The target was an ArsR/SmtB family transcription factor from Nonomuraea.

Target sequence: MPPGTDDCSGSVPGSPLPAQLAIDMARQLRVLADPVRLRLVSILLSRGSAGVYELTDAFDAKEPMISHHLRVLRDAGLVDCERVGVRSSYSVTLAGAQLFPYVTQLFDVP

Starting minibinder sequence: NKPLTPGQRPALLTLIYVLDWIGDSAAEGVLEGPATRAQLEKAARIIQKPIDDLEQIEEETKGDPKVSGLAKKKKKKLEKQLKKVLKKLQ

Structure prediction before any mutation:
Amino acid sequence: MPPGTDDCSGSVPGSPLPAQLAIDMARQLRVLADPVRLRLVSILLSRGSAGVYELTDAFDAKEPMISHHLRVLRDAGLVDCERVGVRSSYSVTLAGAQLFPYVTQLFDVP
Amino acid sequence: NKPLTPGQRPALLTLIYVLDWIGDSAAEGVLEGPATRAQLEKAARIIQKPIDDLEQIEEETKGDPKVSGLAKKKKKKLEKQLKKVLKKLQ
Repeated sequence: MPPGTDDCSGSVPGSPLPAQLAIDMARQLRVLADPVRLRLVSILLSRGSAGVYELTDAFDAKEPMISHHLRVLRDAGLVDCERVGVRSSYSVTLAGAQLFPYVTQLFDVP
Repeated sequence: NKPLTPGQRPALLTLIYVLDWIGDSAAEGVLEGPATRAQLEKAARIIQKPIDDLEQIEEETKGDPKVSGLAKKKKKKLEKQLKKVLKKLQ
């Protein structure tokens, strides 16, 4: 249950953005306000899924940096991780897949 | 089918409320006073997208009845508002 919001707050005619919803939205947007995390989500959507080492190849970066950003995305519910054999495979969640196009459409990204 | 992770559930709940707010604000903007045909047509397009997204959430989260039920409730509310916009457009 989102703190400080309910159906009545979201239903009031002409109401501005409720304060608690703004807090929750800002928290999610801050997760995507990073060029590495934007690119990680874009790459995962394009490929369907990928492991950490595949993602490090796409960046000129070391594994701990990529793993850090994936952890931030996973903790926010925008990507998920499954084990495939001895390795982890990352993919975009429903929330991430719906949120990301709203963000990219602001910049008319194809 | 698959249970939502601790990160996914709050993200989807936040998204449901955002979609509801987007649709509700667009509807209120044209229903509370005079609106041109162009304004009504734009509002209908803006409201339809959250409805479609809420439907997808409802369908893909059937394993979590509280999330799926909330998405359905918000979708139905926005569908009623869309009907009012379309009636004003007629």

All structures and binding outcomes described here were computed by a prediction model, not measured.

## Step 1: W21Y

The predicted affinity of the W21Y variant came out about even with that of the starting design, which remained the running best. In binder helix 1, Trp21 had rested on target Leu17 and Leu21. Tyrosine kept both, reached Pro18 and hydrogen-bonded to the Ser15 backbone. Losses elsewhere, including the salt bridge from binder Lys2 to target Asp80, may have offset these gains.

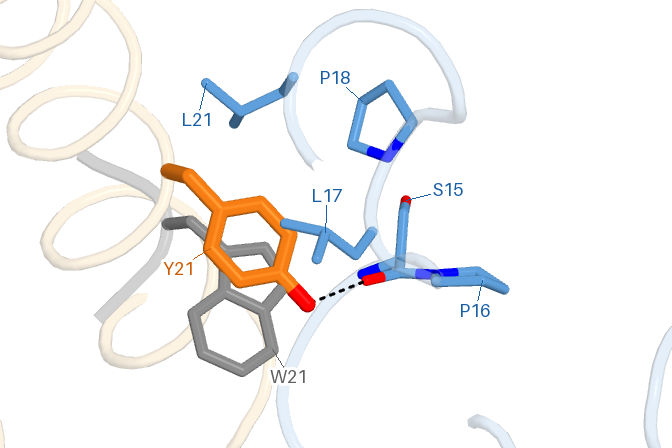
W21Y, with the old side chain in gray, the new in orange, and target Ser15, Pro16, Leu17, Pro18 and Leu21 in blue. Each close-up shows one of several predicted models, with close polar atoms joined by dashes; a bond that most other predictions lack is treated as absent in the text.

## Step 2: Q8I

Against the running best, Q8I ranked lower for predicted binding. Gln8, early in binder helix 1, had lain against target Gly77 and Thr93. The variant could not be placed reliably, so a poor fit of branched, nonpolar isoleucine against these loops was only a possibility.

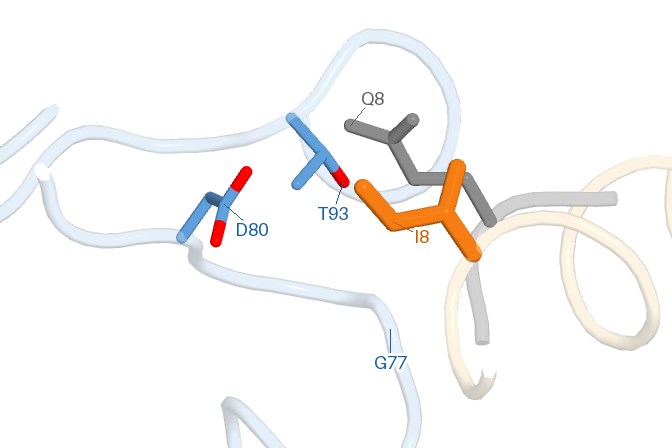
Q8I with target Gly77, Asp80 and Thr93.

## Step 3: Q56E

With Q56E, the modelled association was about as strong as in the running best. Like glutamine, glutamate at this position in binder helix 2 touched target Leu94 and hydrogen-bonded to Gln98, suggesting that the site tolerated a negative charge.

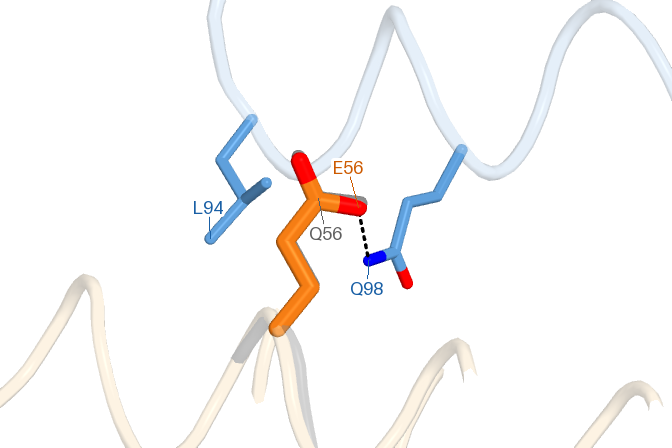
Q56E with target Leu94 and Gln98, the old binder superimposed on the new pose.

## Step 4: L15G/K74E

L15G/K74E was predicted to leave the complex about as stable as before. Glycine removed the contact between binder Leu15 and target Gln98, while position 74, in binder helix 3, made no lasting contact in either form. The leucine apparently contributed little in this design.

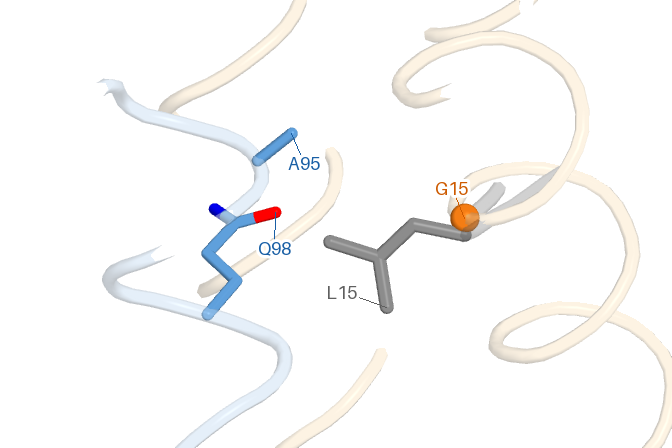
L15G with target Ala95 and Gln98.

## Step 5: D53V/Q56T

The D53V/Q56T variant showed poorer predicted binding. In binder helix 2, Asp53 had hydrogen-bonded to target Tyr102 and made a backbone hydrogen bond with target Gln98, also a partner of binder Gln56. Valine and threonine branch at the beta carbon and generally suit helices poorly, but no dependable pose emerged, and neither could be blamed alone.

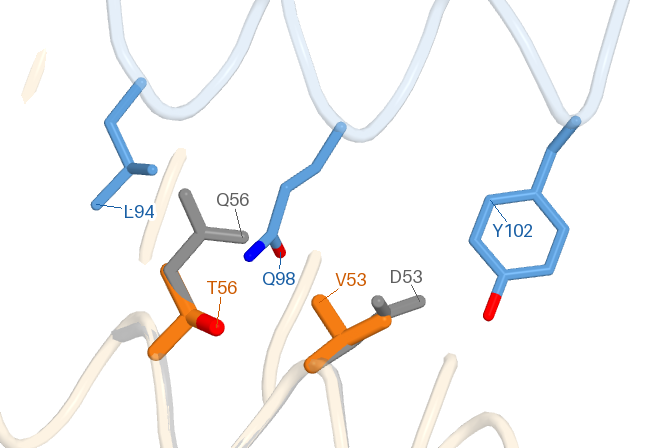
D53V/Q56T laid onto the earlier design's pose, with target Leu94, Gln98 and Tyr102.

## Step 6: L19H/W21Y

The computed affinity of L19H/W21Y came out ahead, and this variant became the running best. Binder Leu19 had leaned on target Tyr102; histidine, with its polar ring, kept that contact and added a hydrogen bond to target Gln98. Binder Tyr21 again bonded to the target's Ser15 backbone and lay along Pro16, Leu17, Pro18 and Leu21. Nearby, binder Leu15 moved from target Gln98 to Leu99, and binder Ile22 met target Tyr102, which lost its hydrogen bond to binder Asp53.

Since W21Y alone had made little difference, the gain probably depended on His19, either by itself or together with the tyrosine.

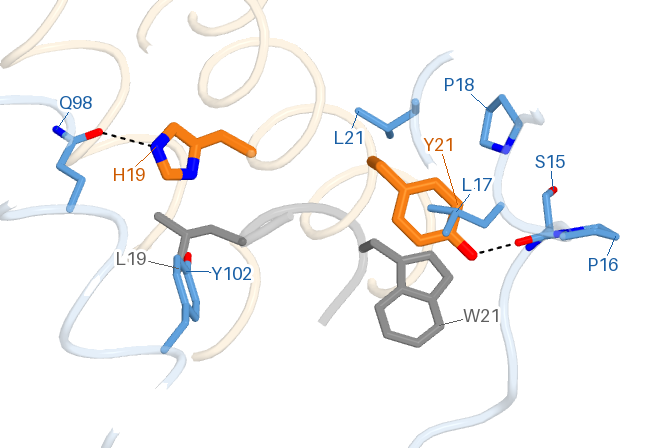
L19H/W21Y with target Ser15 to Pro18, Leu21, Gln98 and Tyr102.

## Step 7: I22W

I22W ranked about equally with the running best for predicted binding and was not kept. Binder Ile22 had touched target Tyr102, whereas the larger tryptophan found no stable partner. That contact therefore seemed dispensable.

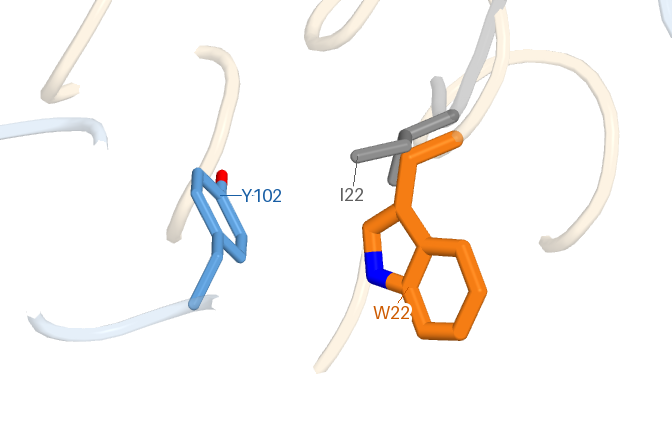
I22W with target Tyr102.

## Step 8: G7L

In the G7L variant, the modelled association was weaker than in the running best. Binder Gly7 had only grazed target Asp75, Ala76 and Gly77, while leucine pressed against Arg74 and Asp75. Covering charged residues with a hydrocarbon side chain may have cost more than the added contact returned.

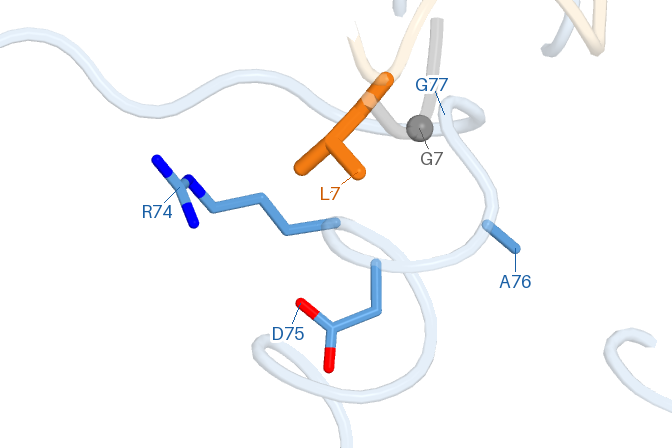
G7L with target Arg74, Asp75, Ala76 and Gly77.

## Step 9: Q39E/E60D

Q39E/E60D was predicted to weaken the complex. In binder helix 2, position 39 had no persistent target contact before or after, and Asp60 touched target Leu94 as Glu60 had. The contacts did not explain the loss, and the replacements were not tested separately.

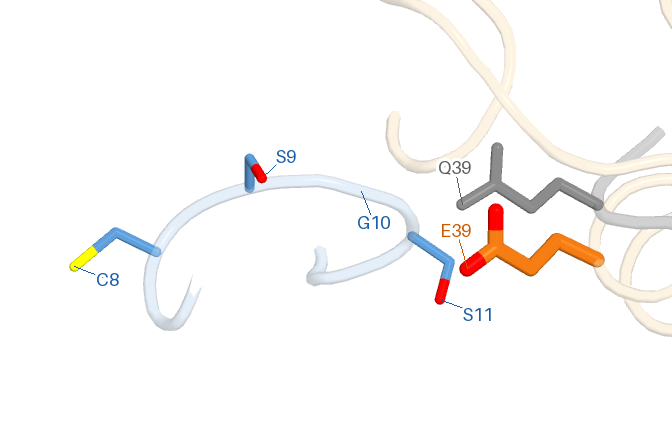
Q39E with target Cys8, Ser9, Gly10 and Ser11.

## Step 10: L15M/D53P

The L15M/D53P variant showed essentially unchanged predicted binding and was not carried forward. Binder Met15 retained leucine's contacts with target Ala95 and Leu99 and extended to Gln98 and Tyr102. Binder Pro53 kept the backbone hydrogen bond to target Gln98 but lost aspartate's packing against it. The effects may have been small or may have cancelled.

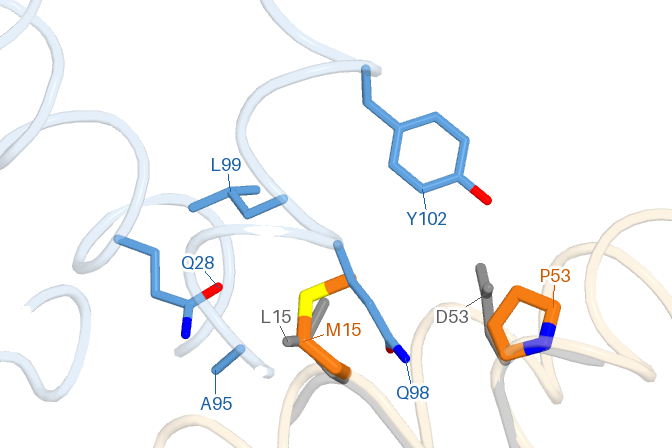
L15M/D53P with target Gln28, Ala95, Gln98, Leu99 and Tyr102.

## Step 11: Y21R/E28D

The predicted affinity of Y21R/E28D came out far behind that of the running best. Binder Arg21 gave up tyrosine's hold on the target's Ser15 to Pro18 loop and Leu21, merely brushing Ser11. Binder Glu28 had scarcely reached target Ser15, and aspartate made no lasting contact. The binder also shifted, separating its Ala11 and Thr14 from target Gln28. Trading an aromatic ring for a flexible, charged chain on a nonpolar patch was the likelier cause, although it was not isolated.

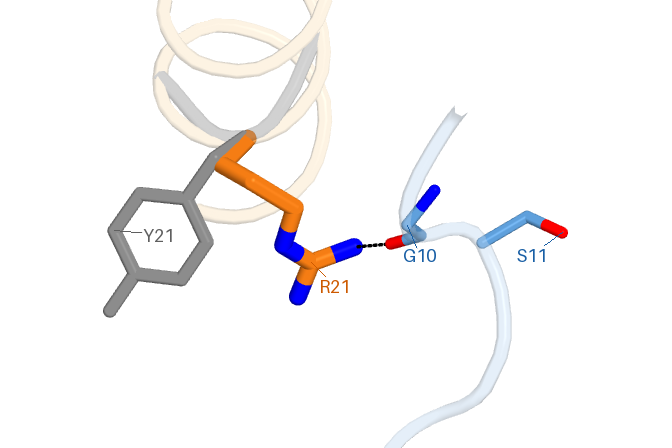
Y21R with target Gly10 and Ser11, the old binder superimposed on the new pose.

## Step 12: L12I

Compared with the running best, L12I ranked lower for computed binding. Either side chain at binder position 12 sat against target Leu94 and Ala95, so the contacts offered no explanation. Branching closer to the backbone may have fitted this surface less well.

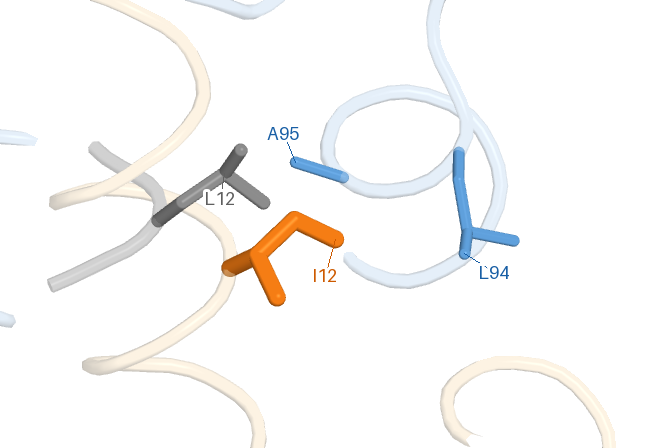
L12I with target Leu94 and Ala95.

## Step 13: V18M

With V18M, the modelled association was stronger, and the variant became the running best. Binder Val18 had contacted target Met25; the longer, flexible methionine spanned both Met25 and Tyr102, plausibly filling nonpolar space between them. Binder Tyr21 also gained a hydrogen bond to the target's Leu17 backbone, and binder Glu28 settled against target Gly14.

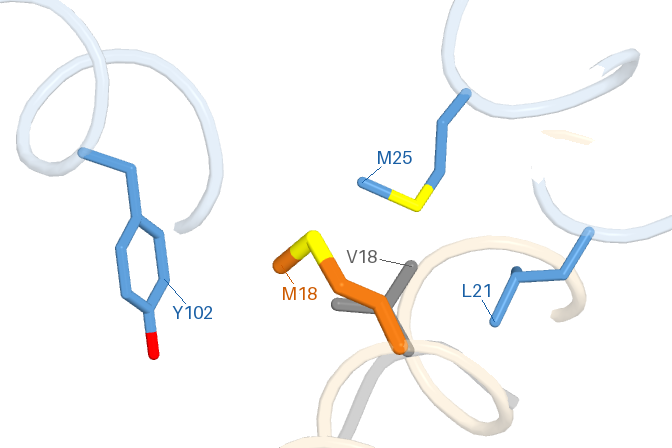
V18M with target Leu21, Met25 and Tyr102.

## Step 14: A11M

A11M was predicted to weaken the complex. Binder Ala11 had made a backbone hydrogen bond with target Gln28. Methionine preserved it and added packing against target Gln28, Ala76, Leu78 and Ala95. Given the outcome, these contacts probably reflected crowding where helix 1 ran close to the target.

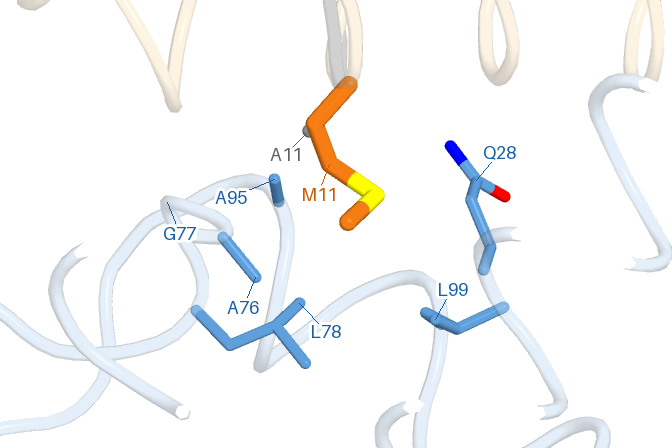
A11M with target Gln28, Ala76, Leu78 and Ala95.

## Step 15: Y21Q

The Y21Q variant showed poorer predicted binding. Binder Gln21 still touched target Leu17 and Leu21, but lost Pro16, Pro18 and the hydrogen bonds to the loop backbone. Since tryptophan had served about as well as tyrosine, a broad aromatic face appeared to matter more than any particular hydrogen bond.

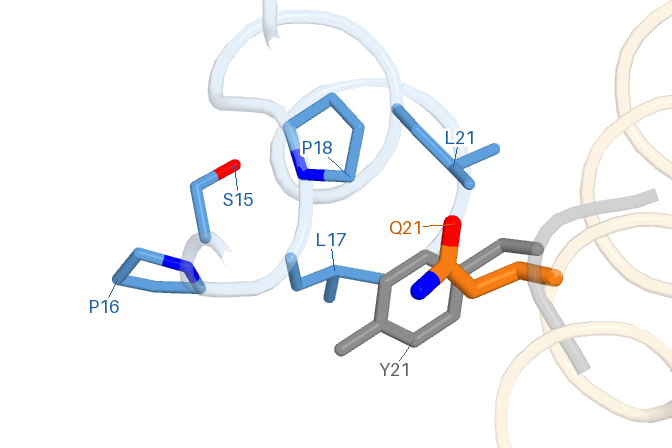
Y21Q with target Ser15 to Pro18 and Leu21.

## Step 16: A11I

The computed affinity of A11I fell far behind that of the running best. Binder Ile11 pressed against target Gln28, Leu78, Ala95 and Leu99, but alanine's backbone hydrogen bond to Gln28 disappeared, and binder Met18 parted from target Met25. Both larger residues had thus fared worse than alanine, isoleucine perhaps more so because its bulk could not bend away.

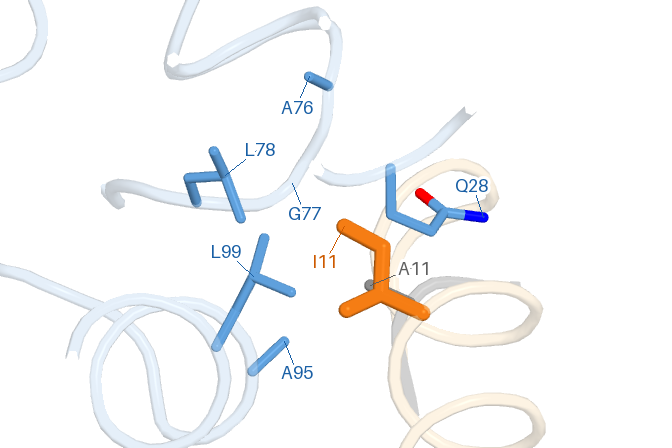
A11I with target Gln28, Leu78, Ala95 and Leu99.

## Step 17: K49R/Q56V

K49R/Q56V ranked about level with the running best for predicted binding and was not kept. In binder helix 2, Lys49 had hardly reached target Tyr102, whereas arginine lay against it and hydrogen-bonded to both it and Gln105. Binder Val56 stayed on target Leu94 but lost glutamine's hydrogen bond to Gln98. Gain and loss may have balanced, or both may have been minor.

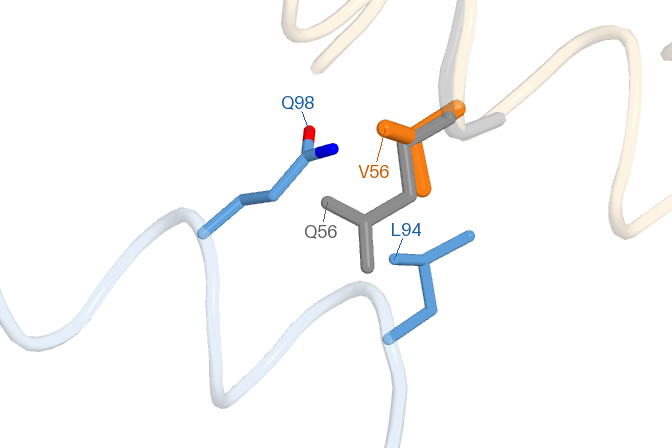
Q56V with target Leu94 and Gln98.

## The final design

The best design overall carried V18M/L19H/W21Y. It ranked far above the starting design for predicted binding, and its interface was modelled with confidence.

Final sequence: NKPLTPGQRPALLTLIYMHDYIGDSAAEGVLEGPATRAQLEKAARIIQKPIDDLEQIEEETKGDPKVSGLAKKKKKKLEKQLKKVLKKLQ

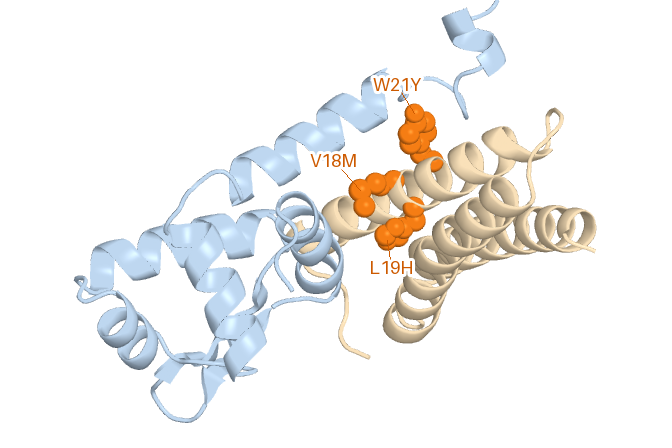
The final complex, with the target in pale blue, the binder in pale orange and the side chains that differ from the start as orange spheres.

The predictions favored an interface carried mainly by binder helix 1. Its preferred side chains were an aromatic ring at position 21 against the target's Ser15 to Pro18 loop and Leu21, a long nonpolar chain at 18 between target Met25 and Tyr102, and a hydrogen-bonding ring at 19 beside target Gln98 and Tyr102. Binder Gly7 and Ala11 were best left small, and Gln8 and Leu12 were each preferred to isoleucine.

Binder positions 15 and 22 were more permissive. Helix 2, lying against target Leu94 and Gln98, accepted several replacements, though not D53V/Q56T or Q39E/E60D. The clearest things to avoid, according to the predictions, were loss of the ring at binder position 21 and added bulk at 7 or 11, even when that bulk created new contacts.